The target is a metal-dependent phosphohydrolase, possibly a single domain of a larger protein. The site in question is a mostly helical surface toward the start of the chain, with a few loop residues, where hydrophobic side chains lie among polar and charged ones. The binder is a nanobody of 112 residues.

Target sequence: MQHLDHAIQIALEAHEGQADKTDRPYFEHCQRVALLVSGDETRTVAYLHDVAEKGNGWTLDRLREEGFPPAIISAVDALTRRPDEADDDFVRRAASNPLALPVKQADLEDNLRQAEQAGKNTEKYQSGLDLLRDLRSGQ

Starting nanobody: EVQLVESGGGLVQAGGSLRLSCVASGISISNAVMAWYRQPPGNERDWVATIVPLGTLYADSVKGRFTVSRDNAKNTLYLQMNSLEPEDTATYYCWDLRRKIWGQGTLVTVSS

Predicted starting complex, target first:
């Protein structure tokens, strides 16, 4: 899909010079998240998931200007932390969006792996994954 | 100077197989983000697959039939196409996502 290739290009540009918790290029985190999910729309969201939060010069409005469908923009918005938002509230908000939910799970999984590898605190990521599991099993 | 050269296209019967090559020069493909696109006659280019350092993503229309691989020693990206259908008829291009460079393309024609 043309949108998926476009999202990959934006993620490469937006995260240029940024590193993940293991000092690897941040774009590789986006790749790992995208490989953990299925479908062109969901993978498009995976590549864009931190563009508005961390991308140099990128906003949700700029993503709209690039021509992404409203469903993709809404999912990226659901994956963009708001000021002073508690971790649990953010996870619940992301979980309420069908495209965002699998991306949020993959993002937490990859961040857990990164934190384990880097010897950093894992509690935030494990708690988020536990919350997603509870929400799926009949909240 | 970065160049991408596709080859291996041709005429093939439906149900058949074909392997395309994209030889890169001026860059190493081992860590490149590259894609295969195809342009059916009279239509826009359609995404086929993207290879990244950690894996490969496929369009739903080709998943299970097409496979992308790298040969780092030959600096070559491959597209293995199996179970070909007439709708796979297109000019196939490789694309370097970071440098925004297309190859010249190679024509695949699938006859019924």

Nothing here is measured in the lab: all structures and effects on binding are computational predictions. Each step mutates the best design so far and is compared with it. Residues are numbered sequentially along each chain, without an antibody numbering scheme.

## Step 1: L54H

L54H, in the nanobody's CDR2 loop, gives weaker predicted binding than the starting design. Histidine replaces a hydrophobic side chain with a polar ring that can form hydrogen bonds. Neither version settles into a reliable position on the target, so there are no contacts to explain the difference.

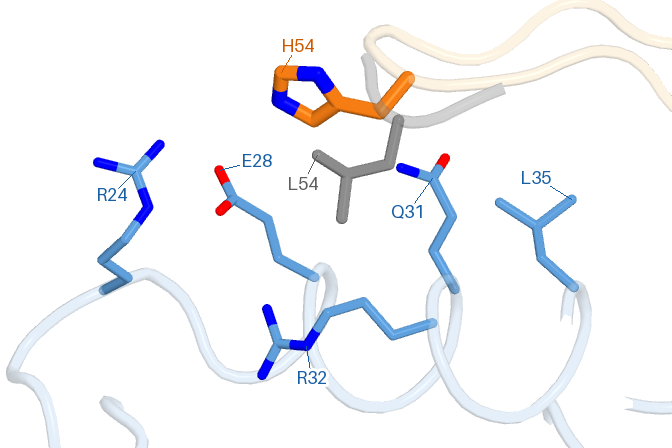
L54H near target R24, E28, Q31, R32 and L35, with the old side chain in gray, the new one in orange and target residues in blue, as in all the close-ups. In every panel, a dashed line is a polar contact in that particular model; the text follows the consensus of the predictions, so the two can differ.

## Step 2: L54E

L54E puts a negative charge at the same position and is predicted to be deleterious. The placement of the nanobody is again uncertain, which leaves the cause unknown. The starting design remains the best so far.

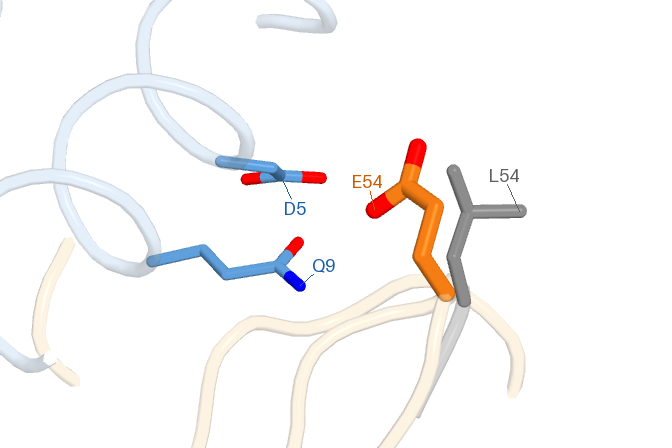
L54E with target D5 and Q9, the old binder overlaid on the new pose.

## Step 3: L54N/W95K

Pairing L54N in CDR2 with W95K in CDR3 improves predicted binding, and both mutations are carried forward. The nanobody now has a well-defined pose. Its N54 brushes target E28 and R32, while its K95 lightly touches target Q9.

Both mutations exchange a hydrophobic side chain for a polar one beside polar target residues, which is a plausible match. The contacts are faint, though, and this step alone cannot divide the credit.

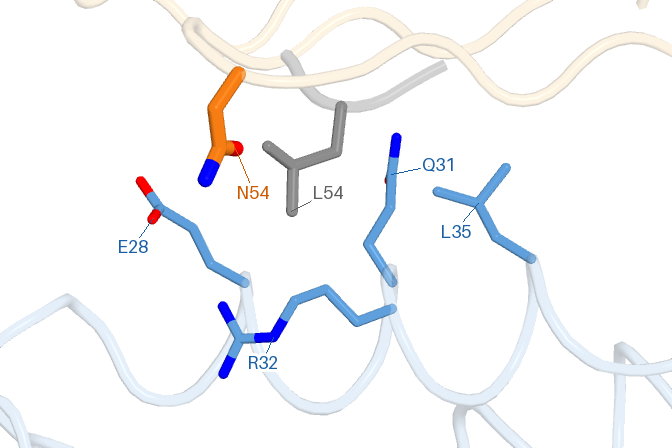
L54N beside target E28, Q31, R32 and L35.

## Step 4: N54L

With N54L, which restores the original leucine while keeping K95, predicted binding is reduced. Leucine actually makes fuller contact than asparagine, resting against target E28, Q31 and R32. Elsewhere, however, nanobody W47 loses its packing with target I8, and nanobody D60 loses a salt bridge to target R43.

The local gain may come at the price of a poorer fit across the interface. In this background asparagine makes a contribution of its own, and it stays.

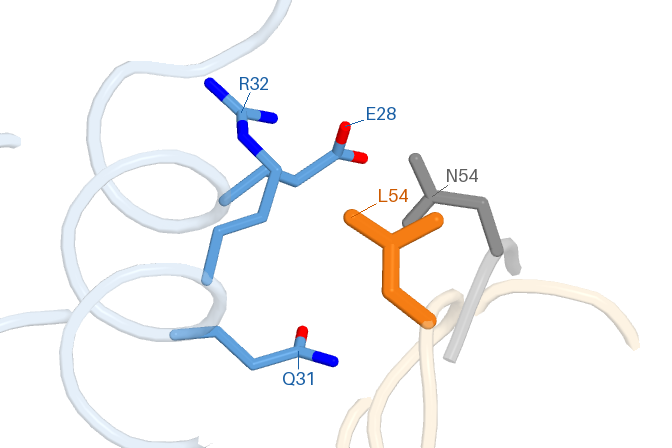
N54L next to target E28, Q31 and R32.

## Step 5: L57K

L57K, further along CDR2, is predicted to be severely damaging. The leucine lies against target L35, R43 and Y47, and with lysine in its place the model can no longer position the nanobody reliably. A likely reason is that lysine brings a positive charge close to the target's positive R43 while giving up leucine's compact hydrophobic surface.

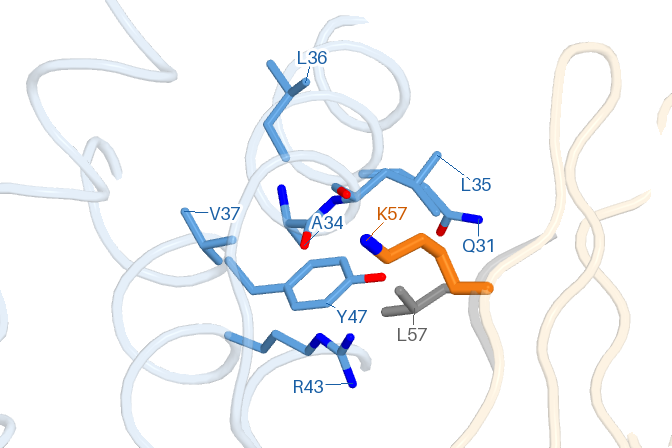
L57K overlaid on the earlier design's pose, with target residues including L35, R43 and Y47.

## Step 6: V52L/L57Y

The calculation strongly disfavors V52L/L57Y, a pair of CDR2 mutations. Beforehand, nanobody V52 sits against target F27 and Q31, and L57 against target L35, R43 and Y47. Afterward there is no dependable pose. Both replacements are larger, so crowding is a reasonable guess, but either one could be responsible.

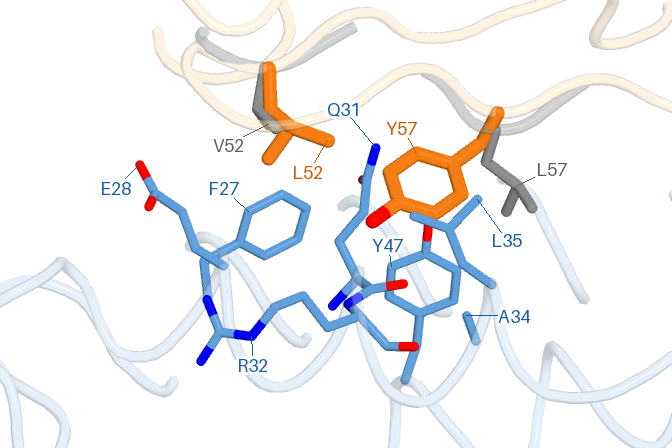
V52L/L57Y overlaid on the earlier design's pose, with target residues including F27, Q31, L35 and Y47.

## Step 7: L57E

L57E makes predicted binding much stronger and joins the best design so far. Where leucine offered only packing, glutamate forms a salt bridge with target R43 and a hydrogen bond with target Y47. It gives up the contact with target L35 but now reaches target L4 and I8.

The rest of the interface adjusts too. Nanobody Y37 gains a hydrogen bond to target Q9, and N54 comes to rest against target Q31. Nanobody K63 leaves an unfavorable spot near target R43 and pairs with target D40. The contact between nanobody W47 and target I8 is lost, as is the salt bridge from nanobody D60 to target R43.

Taken with the lysine result, this suggests that the pocket suits a negative charge: a carboxylate can engage the arginine and the tyrosine hydroxyl together.

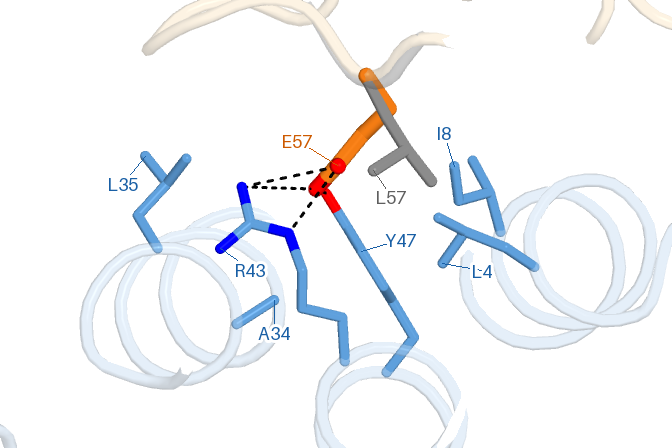
L57E among target L4, I8, R43 and Y47, the old binder overlaid on the new pose.

## Step 8: E57N

Predicted binding is far weaker with E57N. The model loses its well-defined pose, and with it the glutamate's links to target R43 and Y47. Asparagine can form hydrogen bonds, but it is neutral and one carbon shorter. Polarity alone therefore seems insufficient here, although charge and reach change together and cannot be separated. E57 is retained.

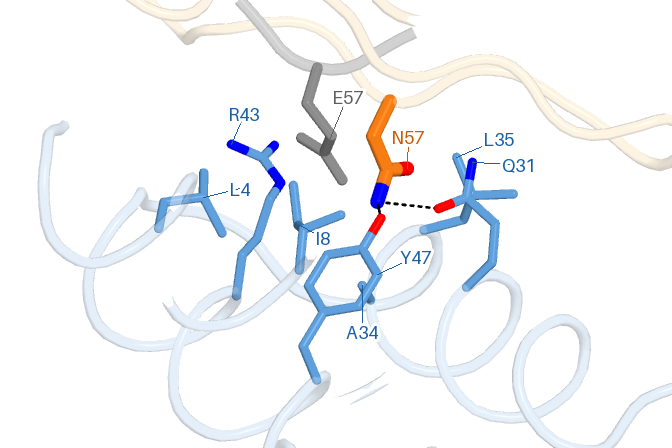
E57N with target residues including L4, I8, R43 and Y47.

## Step 9: V52A

V52A is predicted to be beneficial, and the alanine is kept. Valine presses against target F27 and Q31, whereas alanine only grazes them. In exchange, nanobody N54 gains packing with target R32, and nanobody G55 gains a backbone hydrogen bond to target Q31.

Removing two methyl groups may let CDR2 settle closer to the helix. That would also fit the result of step 6, where a larger residue at 52 was one of the two mutations.

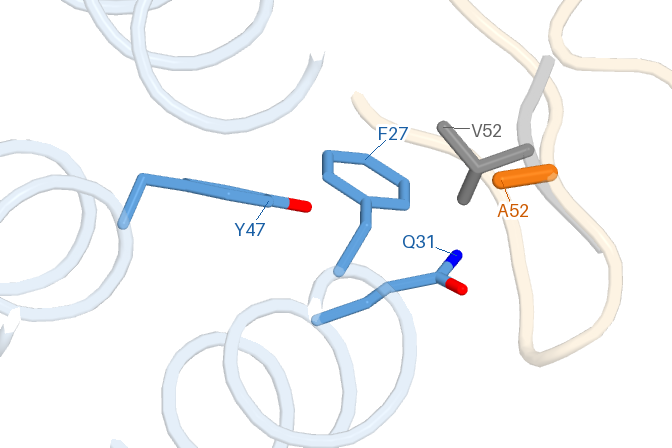
V52A facing target F27, Q31 and Y47.

## Step 10: N31G/K95W

Combining N31G in CDR1 with K95W in CDR3 sharply reduces predicted binding. The original contacts are light, with nanobody N31 skimming target R24 and K95 skimming target Q9, yet the variant has no reliable pose.

Such small contacts do not explain so large a loss. Glycine might loosen CDR1, or the returning tryptophan might be too bulky beside target Q9, but the two effects are not tested separately.

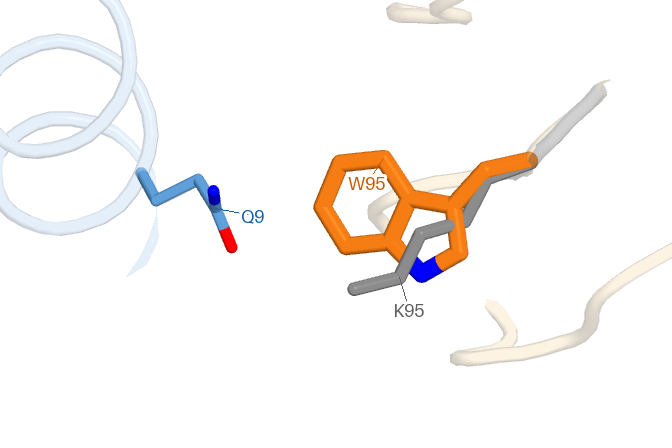
K95W near target Q9, overlaid on the earlier design's pose.

## Step 11: V33A/N54L

V33A in CDR1, together with N54L, leaves predicted binding essentially unchanged. Shortening nanobody V33 preserves its contact with target L12 but removes the one with F27. At position 54, leucine keeps the backbone hydrogen bond to target Q31, loses asparagine's side-chain bond to it, and adds packing with target E28.

Nanobody G55 also loses its bond to target Q31. On the other side of the ledger, nanobody A52 meets target F27 more fully, K95 hydrogen-bonds to target Q9, and R98 forms a salt bridge with target E16. Gains and losses appear to cancel, and neither mutation is adopted.

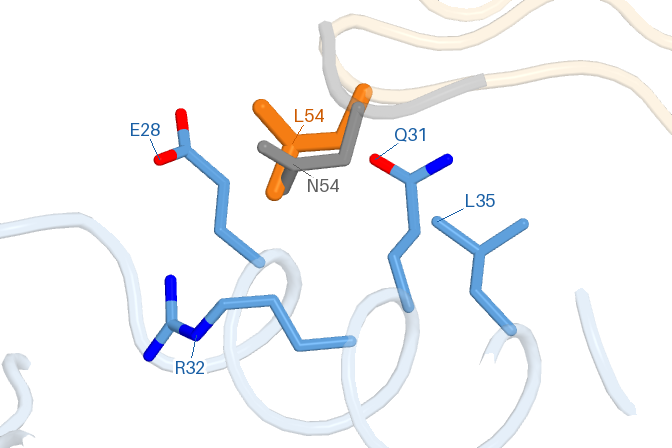
N54L alongside target E28, Q31, R32 and L35.

## Step 12: S28T/V33A

Two CDR1 mutations, S28T/V33A, are predicted to be highly deleterious. Nanobody S28 has no consistent contact with the target, while V33 rests on target L12 and F27. The variant cannot be placed with confidence.

It is tempting to blame the smaller hydrophobic side chain at 33, but V33A was tolerated alongside N54L. Threonine may disturb the loop, or the cost of alanine may depend on the accompanying mutation. The contacts do not settle it.

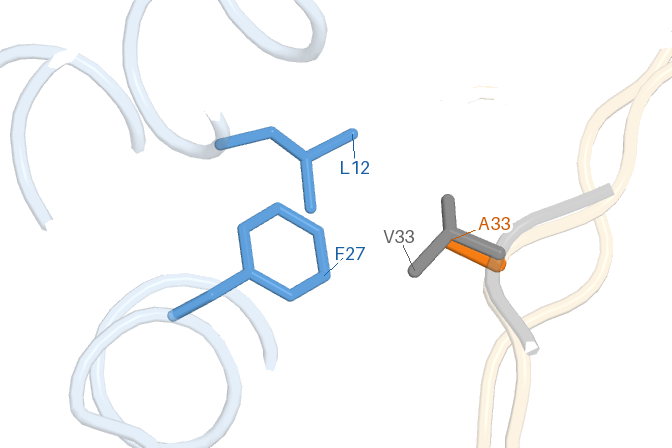
V33A beside target L12 and F27.

## Step 13: N54L/T56A

N54L/T56A, both in CDR2, is predicted to be neutral, so the best design so far stands. Leucine again lies against target E28, Q31 and R32 and keeps only the backbone hydrogen bond to Q31. Position 56 trades a glancing contact with target L35 for one with target R43, and nanobody P53 loses its packing with target E28.

Leucine at 54 was disfavored in step 4 but has now been tolerated in two combinations. Perhaps asparagine matters less once E57 and A52 are present, though the accompanying mutations could also be compensating.

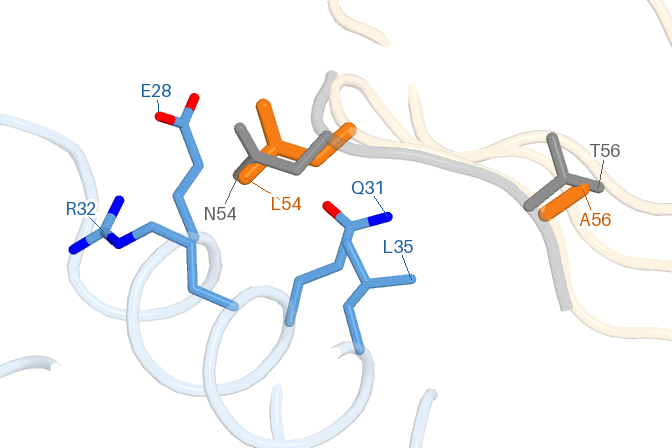
N54L/T56A with target E28, Q31, R32 and L35.

## Step 14: A59H/L97H

With A59H at the end of CDR2 and L97H in CDR3, predicted binding is much weaker. Nanobody A59 makes no lasting contact, but L97 fits against target Q9 and L12, and the variant has no trustworthy pose. A polar ring is plausibly a poor substitute for leucine next to target L12, although added bulk at 59 may contribute as well.

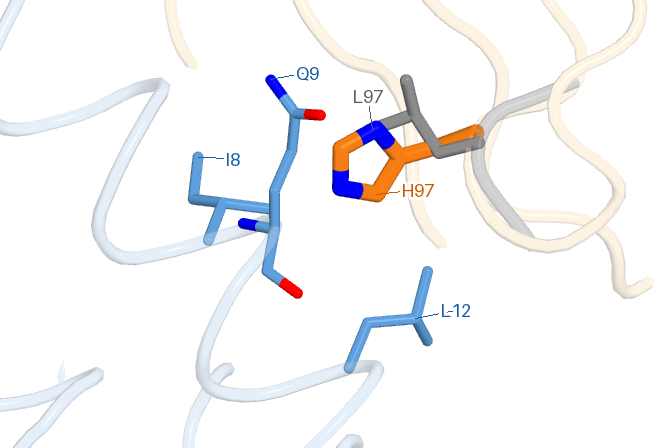
L97H near target I8, Q9 and L12, overlaid on the earlier design's pose.

## Step 15: L97W

On its own, L97W is heavily disfavored by the calculation. Leucine's fit against target Q9 and L12 gives way to an uncertain placement of the whole nanobody. Tryptophan is also hydrophobic, so size and shape are the likelier problem. Both ring-shaped replacements tried here may fit less well than a branched aliphatic side chain.

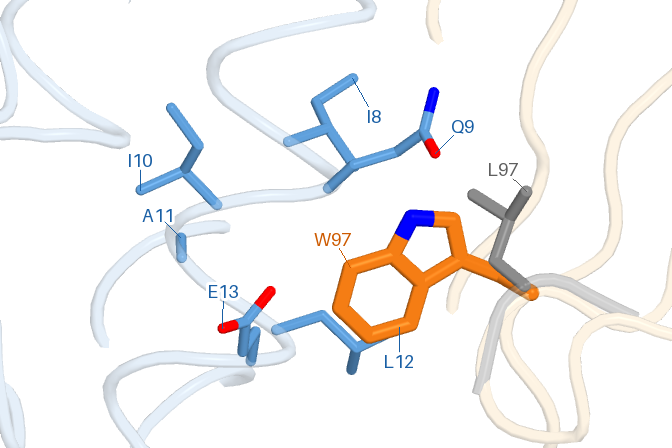
L97W near target residues including I8, Q9 and L12, overlaid on the earlier design's pose.

## The resulting design

The best design overall comes from step 9 and carries V52A/L54N/L57E/W95K. Its predicted binding is far stronger than that of the starting nanobody, and its interface is modelled with confidence.

Final nanobody: EVQLVESGGGLVQAGGSLRLSCVASGISISNAVMAWYRQPPGNERDWVATIAPNGTEYADSVKGRFTVSRDNAKNTLYLQMNSLEPEDTATYYCKDLRRKIWGQGTLVTVSS

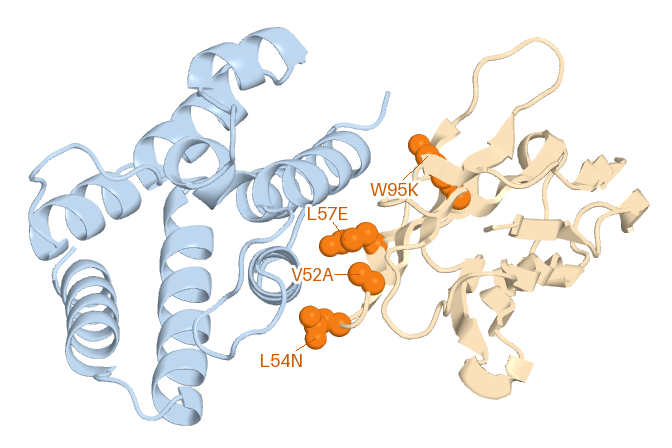
The whole final complex, with the target in pale blue, the binder in pale orange and side chains that differ from the start as orange spheres.

## What this target wants from a binder

The predictions most clearly favor glutamate at nanobody position 57, paired with target R43 and Y47 and lying against target L4 and I8. Leucine does much less well there, and lysine and asparagine are to be avoided.

Around target Q31, they favor a close-fitting CDR2, with a small alanine at 52 and backbone hydrogen bonds from 54 and 55. Asparagine at 54 adds a side-chain bond, though leucine is tolerated in some combinations. Histidine and glutamate at 54 were disfavored in the starting background.

The target's L12 and F27 are covered by moderately sized aliphatic residues, with nanobody V33 touching both and L97 meeting L12. Tryptophan at 97 is strongly disfavored. Lysine at 95 belongs to the favored design, but its own contribution is never isolated.

The framework also takes part in the modelled interface, although it was never mutated. Nanobody Y37 hydrogen-bonds to target D5 and Q9, W47 rests against target L4 and D5, and K63 pairs with target D40. One like-charge pair remains, between nanobody D60 and target D40. Overall, the calculations favor matched charges and modest side chains that let the loops sit close, and they give no support to adding bulk.